# Side-chain replacements in a nanobody against a bacterial DUF5675 domain-containing protein

Target, the DUF5675 domain-containing protein: MNCNLQRFAYGPDATLGRLRVRDSVFYTVERPWLGNRPFESCIPEGVYSCNPYNSPRFSNVWELQEVPGRSKILIHTANYSADVQGCIGIGSNLAPGGWWVTQSRRAMQQLRELLPPEFDLTITHYVPEYP

Starting nanobody, numbered sequentially along the chain: EVQLVESGGGLVQPGGSLTLSCAASGFTSTPDLMAWYRQAPGKKRELVAFITEGGSTRYMDSVKGRFTISRDNAKNSVYLQMNSLRAEDTAVYYCAALGRNEPPFSWGQGTLVTVSS

Computed backbone of the complex, before any changes:
Amino acid sequence: MNCNLQRFAYGPDATLGRLRVRDSVFYTVERPWLGNRPFESCIPEGVYSCNPYNSPRFSNVWELQEVPGRSKILIHTANYSADVQGCIGIGSNLAPGGWWVTQSRRAMQQLRELLPPEFDLTITHYVPEYP
Amino acid sequence: EVQLVESGGGLVQPGGSLTLSCAASGFTSTPDLMAWYRQAPGKKRELVAFITEGGSTRYMDSVKGRFTISRDNAKNSVYLQMNSLRAEDTAVYYCAALGRNEPPFSWGQGTLVTVSS
Repeated sequence: MNCNLQRFAYGPDATLGRLRVRDSVFYTVERPWLGNRPFESCIPEGVYSCNPYNSPRFSNVWELQEVPGRSKILIHTANYSADVQGCIGIGSNLAPGGWWVTQSRRAMQQLRELLPPEFDLTITHYVPEYP
Repeated sequence: EVQLVESGGGLVQPGGSLTLSCAASGFTSTPDLMAWYRQAPGKKRELVAFITEGGSTRYMDSVKGRFTISRDNAKNSVYLQMNSLRAEDTAVYYCAALGRNEPPFSWGQGTLVTVSS
């Protein structure tokens, strides 16, 4: 199964995207793009295998595999870019007037019901090139 | 097939106002998000504002308080009311839509806005 994360807004403090899973839509919050710098930047665009991950902090989340120059990049609960250090925060909605997502716990619960244990994530930014 | 058609661009004096319109067709359902981007000569295309199907809006700081985005879901149309225009607002403005079932992010052909004395 392949899921698409389409980043559509790059702000100075956050990157916003839409994650589509079948007929369901979720919104994402990531760090800004800062040259793939660990802990500060969102990760490069590309196709990543996502495997099940569990730790004392995160139960039943996913870890992206083979991210260039990065480790422990997860899809997990987070409403704000400040709550992720290169990971992908999931929400059900975009917050009114802000650059964050809402209802992250509900969104993760729904994703666990929709996604298989392992899947592929395609991260893109769809902006036409210069004229 | 999906099409977006922008209109309303033109020449306007600094401090003036202009309304851009964009009509979308060919989507199987109401787009999740509609947006305006702009591209000045020699620059990358940048977000101006977006609006969700539910009416939630976001603006880049450079236009906040001067521009207002709105949409009509029944017509699959998005509008950009531009007030207090400045020379730095000169750009080709592109309508964009993110469909539920239509990959990828769909774009119009653009409409030129020139702010000059």

All structures and outcomes described here were predicted by computation, and none was measured.

## D32L

The first variant put leucine in place of D32, a CDR1 residue that lay against the target's R18 and formed a salt bridge with it. The replacement was computed to be strongly unfavorable, and the starting design remained the parent sequence. The nanobody could no longer be placed reliably on the target. Leucine is close to aspartate in size but uncharged, so the loss of the charge pair was the likely cause.

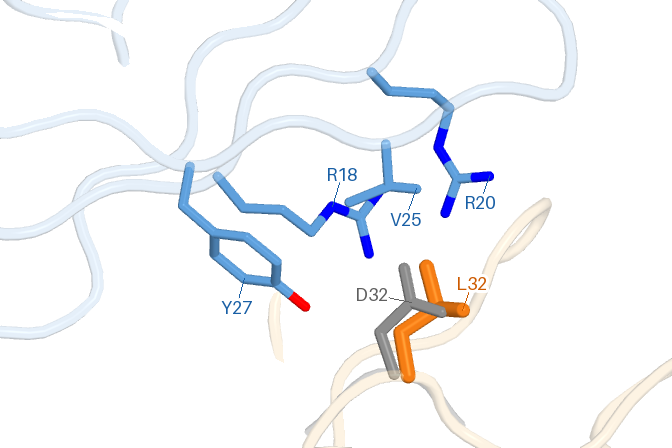
D32L is shown with the old side chain in gray, the new one in orange, and target residues R18, R20, V25 and Y27 in blue. Only one of the repeated predictions is pictured each time, with dashes for its possible hydrogen bonds; only those that persist from model to model count as bonds in the text.

## L33I

The neighboring binder residue, L33, rested against the target's F8 and was changed to isoleucine. This was computed to be favorable, and the variant became the parent sequence. I33 kept the F8 contact, while the binder's F50 gained one with target A9. Isoleucine is similarly hydrophobic but branches closer to the backbone, which may have adjusted the local fit.

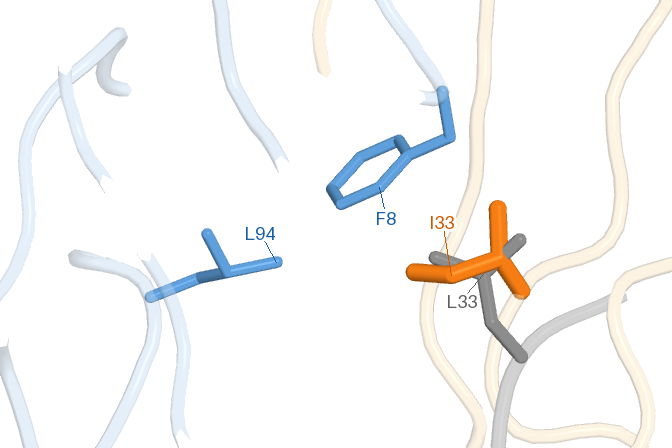
L33I is shown with target residues F8 and L94.

## L98I, R100F and P104S

Three CDR3 residues were replaced together. L98 had contacted the target's Q6, F8 and R18, R100 had made a backbone hydrogen bond to target R20, and P104 had grazed target Q6 and Y126. The combination was computed to be unfavorable and was dropped.

I98 retained only R18, and S104 only a faint contact with Q6. F100 kept the backbone bond to R20, added one to R18, and lay against target D23 and V25. Poorer packing at position 98 may have outweighed these gains, although the effects of the three replacements could not be separated.

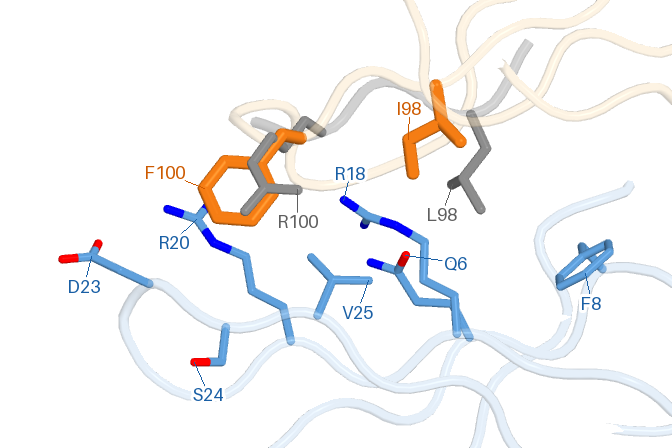
R100F and L98I are shown with target residues Q6, F8, R18, R20, D23, S24 and V25.

## L98G

Next, glycine alone replaced the binder's L98, removing the side chain that met target Q6, F8 and R18. The result was computed to be unfavorable, so leucine stayed. G98 only brushed R18. The binder's I33 gained a contact with target Y27, but its R45 lost target P128 and its F50 lost target A9. Leucine probably filled space that helped seat the nanobody, and glycine may also have loosened the loop.

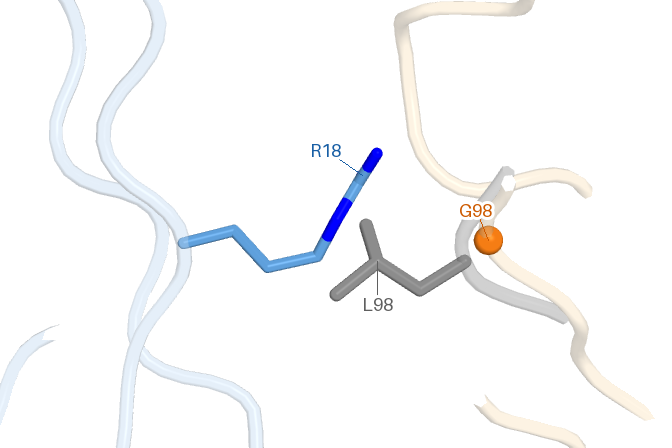
L98G is shown near target R18, with the old binder laid onto the new pose.

## N101L

N101 in CDR3, which had no consistent contact with the target, was changed to leucine. The variant was computed to be about neutral, and the parent sequence was kept. L101 lightly touched target R20. Elsewhere, the binder's G99 gained a backbone hydrogen bond to R20, and its L98 lost contact with target Q6. A hydrophobic side chain apparently found little to bury itself against here.

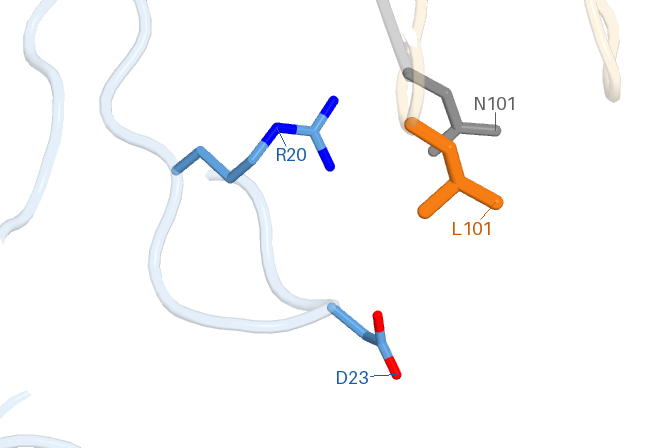
N101L is shown with target residues R20 and D23.

## I33L, T52L and R58M

This variant restored leucine at binder position 33, beside target F8, and changed two CDR2 residues. T52 had only grazed the target's L94, while R58 had lain along target G97 and G98. Together the replacements were computed to be favorable, and all three entered the parent sequence.

L33 still met F8, L52 settled against L94, and M58 contacted G97 and target W99. The binder's T57 gained a backbone-to-backbone hydrogen bond with G97, and its D32 and P104 gained packing against target V25 and Q6, respectively, although its F50 lost target A9. A better hydrophobic fit between CDR2 and the target's L94 to W99 stretch was a plausible reason, but no single replacement could be credited.

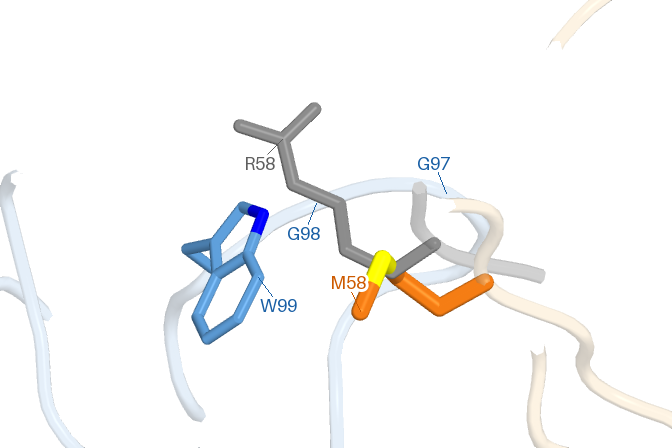
R58M is shown with target residues G97, G98 and W99.

## G99D

Aspartate replaced G99, a CDR3 residue whose backbone hydrogen-bonded to the target's R18. This change was computed to be strongly unfavorable and was discarded. The backbone bond survived, and the binder's P103 gained one to target Q6. However, binder residues D32, Y37 and M58 lost contacts with target V25, Y126 and G97, respectively. D99 formed no salt bridge with R18, and the loop may have needed glycine's small size or backbone freedom.

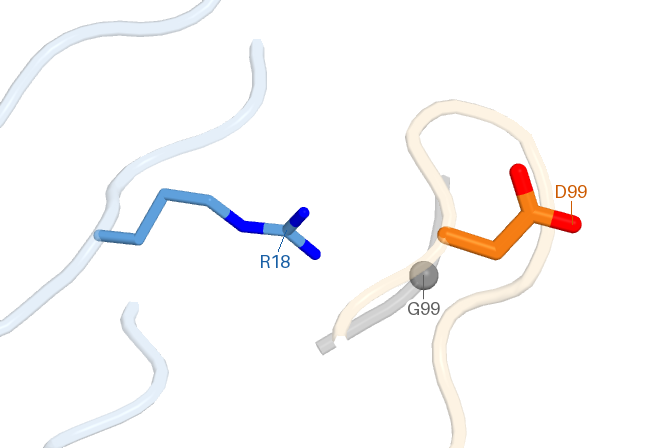
G99D is shown with target residue R18.

## L33D

The binder's L33, which leaned on the ring of target F8, was changed to aspartate. The outcome was computed to be strongly unfavorable, leaving the parent sequence unchanged. D33 gave up F8 for a salt bridge with target R18 and a hydrogen bond to target Y27. Target L16 now met the binder's M58 instead of its F50, and binder D32 and Y37 lost target V25 and Y126, respectively. The new polar bonds probably could not repay the lost hydrophobic packing and the cost of stripping water from a carboxylate.

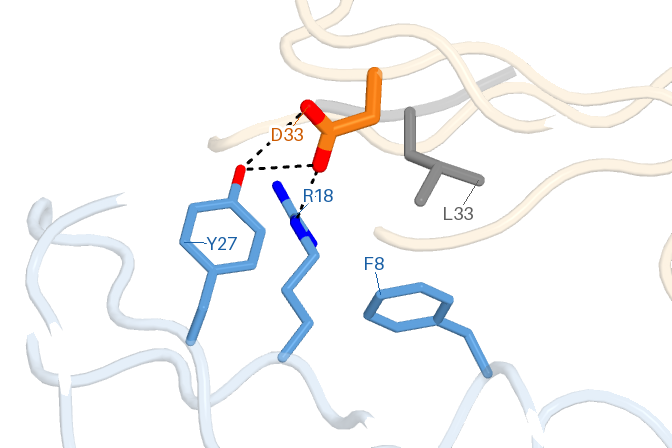
L33D is shown with target residues F8, R18 and Y27.

## D32V

Valine was tried at the binder's D32, which by now contacted target V25 as well as its salt-bridge partner R18. The variant was computed to be strongly unfavorable and was set aside. No dependable arrangement of the complex emerged, so new contacts could not be assigned. As with leucine, the result suggested that a nonpolar side chain could not stand in for the carboxylate.

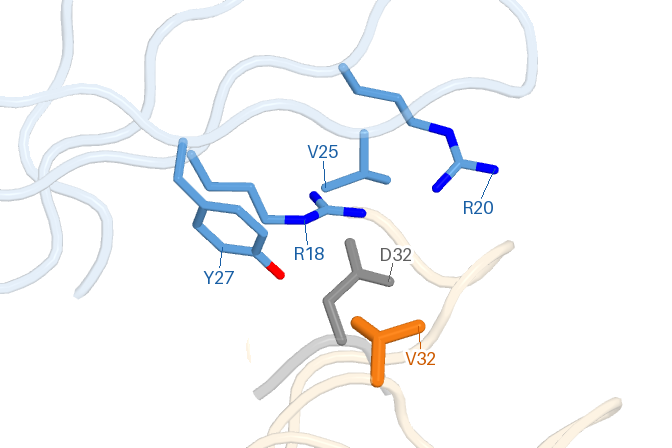
D32V is shown with target residues R18, R20, V25 and Y27.

## M58L

In CDR2, M58 lay against the target's G97 and W99 and was replaced by leucine. Computed to be favorable, this replacement joined the parent sequence. L58 kept W99 and touched target G98 in place of G97. Leucine is shorter and less flexible than methionine, so it may have fitted beside the tryptophan with less loss of freedom.

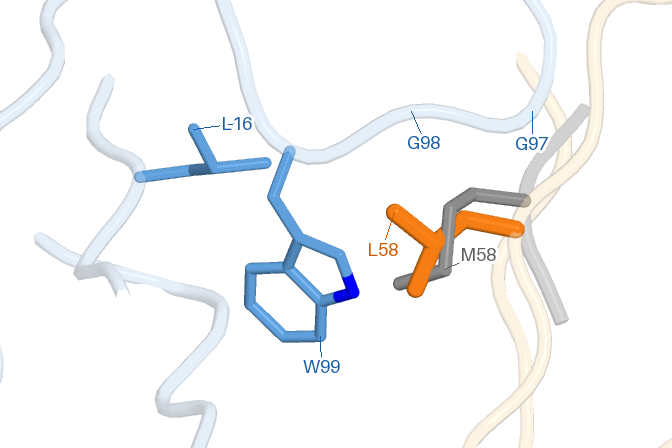
M58L is shown with target residues L16, G97, G98 and W99.

## N101Q

The binder's N101, now in marginal contact with target R20, was lengthened to glutamine. The change was computed to be favorable and was carried forward. Q101 also only skimmed R20, so its own contacts did not explain the gain. The binder's R100, however, no longer held its positive charge close to that of R20, and reduced repulsion may have helped.

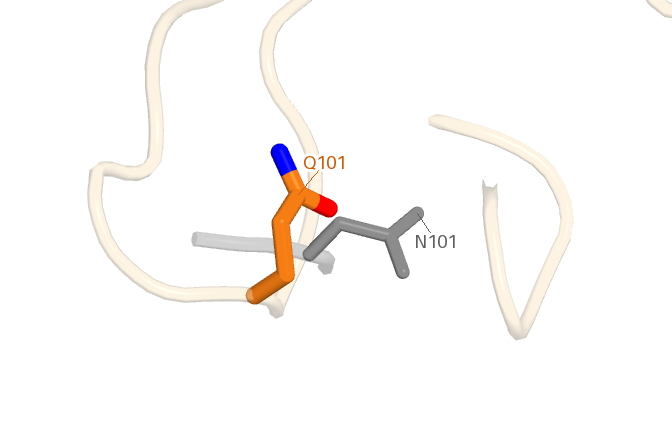
N101Q is shown with no target residue close enough to be drawn.

## F50Y

F50 in CDR2 sat on a hydrophobic patch formed by the target's F8, A9, L16 and L94. Its replacement by tyrosine was computed to be about neutral, and phenylalanine was retained. Y50 kept F8, L16 and L94 but lost A9, and the binder's P104 lost target Q6. The shared aromatic ring seemed to do the work, with no evident benefit from the hydroxyl.

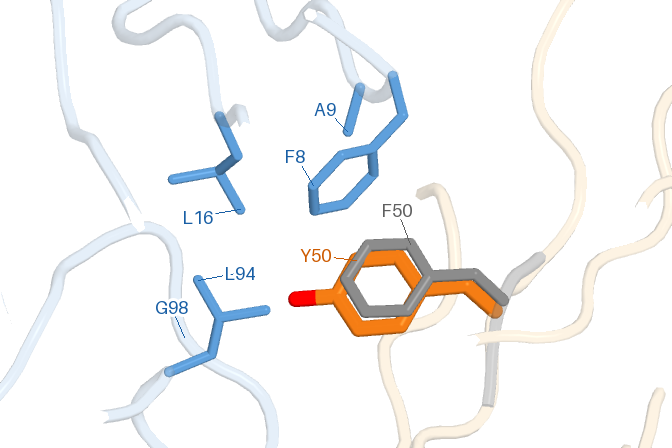
F50Y is shown with target residues F8, A9, L16, L94 and G98.

## E102M

Methionine replaced E102, a CDR3 residue that formed a salt bridge with the target's R20. This variant was computed to be unfavorable and was not kept. M102 found no lasting partner on the target, and the binder's R100 lost its hydrogen bond to the backbone of target D23. Removing a negative charge near R20 probably made the loop a poorer electrostatic match.

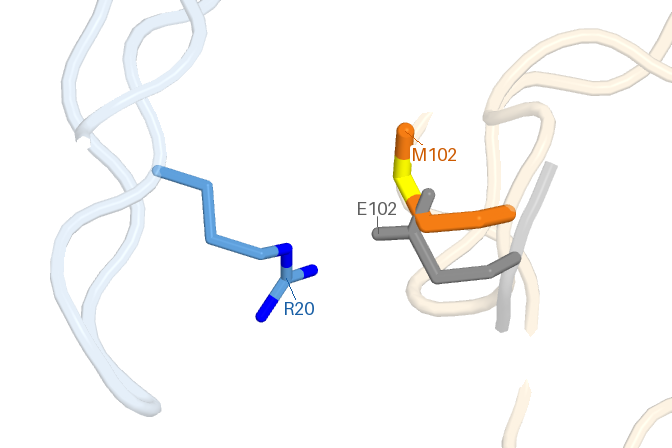
E102M is shown with target residue R20.

## E102D

The same binder glutamate, paired with target R20, was then shortened to aspartate. The effect was computed to be about neutral, and E102 stayed in the parent sequence. D102 made no persistent target contact. Aspartate and methionine both lost the salt bridge, yet only methionine was unfavorable, which suggested that a nearby negative charge mattered more than the direct pairing.

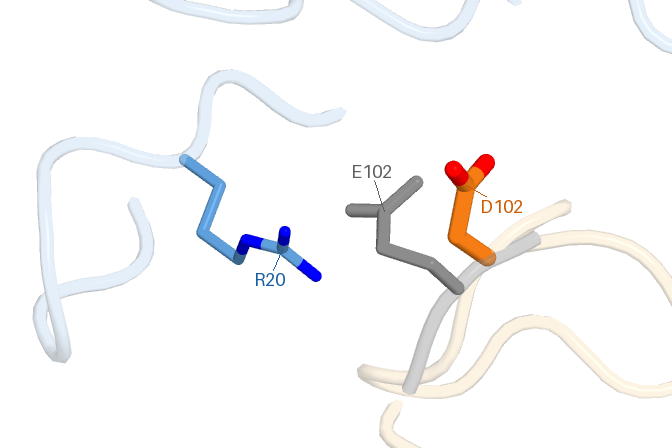
E102D is shown with target residue R20.

## D32L in the updated parent sequence

Leucine was again placed at the binder's D32, which contacted target V25 and formed the salt bridge with target R18. In this background too, it was computed to be strongly unfavorable and was rejected. The nanobody shifted, bringing L32 against target Y27 and L94. The binder's F50 traded target F8 for W99, its Y37 lost a hydrogen bond to the F8 backbone, and its L47 left target A9. The salt bridge thus appeared to help position the whole binding face.

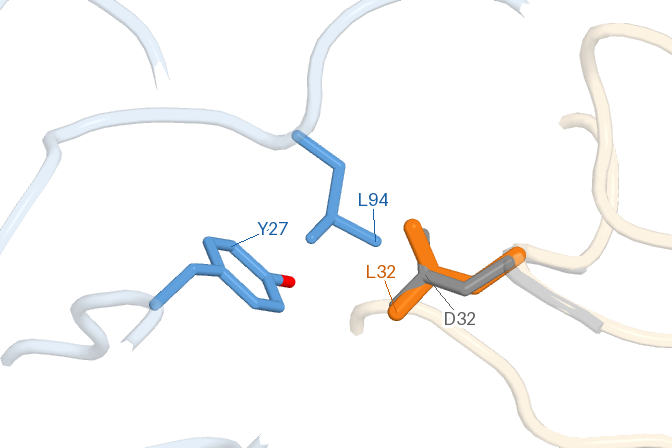
D32L is shown with target residues Y27 and L94, with the old binder laid onto the new pose.

## L33Q, F50L and Q101L

One residue changed in each CDR. L33 had contacted target F8, F50 had covered target F8, A9, L16 and L94, and Q101 had brushed target R20. The set was computed to be strongly unfavorable, and none of it was adopted.

Q33 made only glancing contacts with target F8, R18 and Y27, L50 kept just F8 and L94, and L101 had no stable partner. The binder's K64 gained a hydrogen bond to the backbone of target G97. However, its D32 and M60 lost packing against target R18 and W99, respectively, and its E102 lost the salt bridge with R20. Thinner coverage of the hydrophobic patch was a likely cause, though each replacement's share remained unknown.

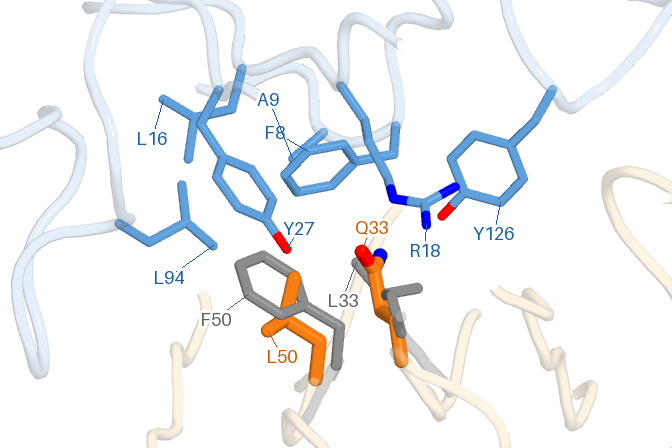
F50L and L33Q are shown with target residues F8, A9, L16, R18, Y27, L94 and Y126.

## R100Y

Tyrosine replaced the binder's R100, which hydrogen-bonded through its backbone to target R20 and also bonded to the backbone of target D23. The replacement was computed to be unfavorable, so arginine remained. Y100 kept the R20 bond and rested on target V25, but the D23 bond disappeared. The binder's D32 also lost its packing against target R18, and its E102 lost the R20 salt bridge. The added ring contact apparently did not compensate for disturbing this polar network.

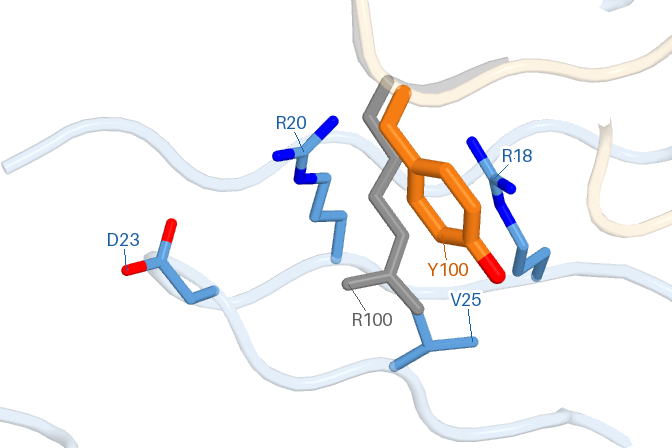
R100Y is shown with target residues R18, R20, D23 and V25.

## F50R

Arginine was introduced at the binder's F50, over target F8, A9, L16 and L94. This was computed to be strongly unfavorable, and the parent sequence stood. The predicted complex was too uncertain for contacts to be read. A charged, flexible side chain probably suited this nonpolar patch much less than an aromatic ring did.

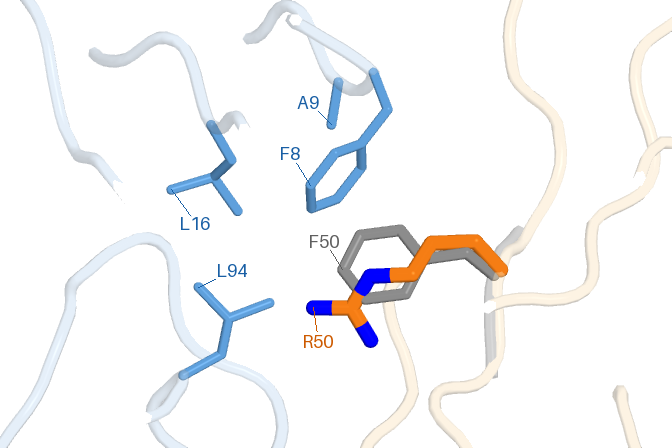
F50R is shown with target residues F8, A9, L16 and L94, with the variant laid onto the earlier design's pose.

## The resulting design

The best design was the parent sequence established by N101Q. It differed from the start by T52L, R58L (reached through methionine) and N101Q, since position 33 had returned to leucine. It was computed to be far more favorable than the starting nanobody, and its interface was predicted with confidence.

Final sequence: EVQLVESGGGLVQPGGSLTLSCAASGFTSTPDLMAWYRQAPGKKRELVAFILEGGSTLYMDSVKGRFTISRDNAKNSVYLQMNSLRAEDTAVYYCAALGRQEPPFSWGQGTLVTVSS

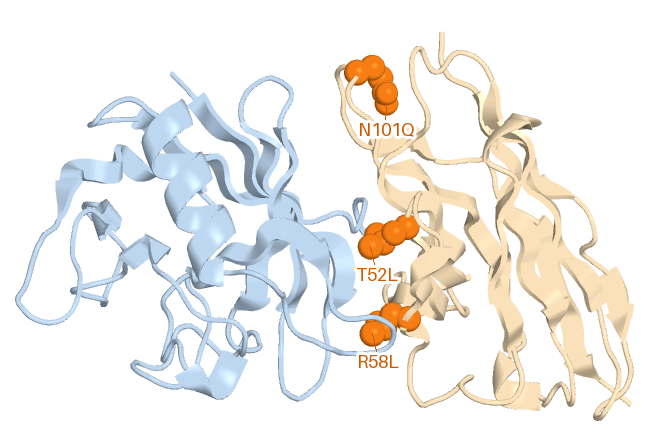
The final complex is shown with the target in pale blue, the binder in pale orange, and the side chains that differ from the start as orange spheres.

## What the predictions favored against this target

The predictions favored hydrophobic cover for the target's F8, A9, L16 and L94, with an aromatic ring at binder position 50 and leucine or isoleucine at 33. Leucine was preferred to methionine at 58, beside target W99. Leucine at 52 met L94, although it was never tested alone. Binder residues Y37, R45, L47, M60, F105 and W107 extended the modelled interface but were not varied.

Around the target's R18 and R20, the predictions favored aspartate at binder position 32 and an acidic side chain at 102. CDR3 fared best with leucine at 98 for packing, glycine at 99 and arginine at 100 where the backbone hydrogen-bonded to the target, and glutamine at 101.

The changes to avoid were nonpolar residues at binder positions 32 and 102, charges at 33 or 50, loss of the side chain at 98, aspartate at 99 and tyrosine at 100. A new salt bridge or ring contact was not enough when it came at the expense of the existing packing and polar network.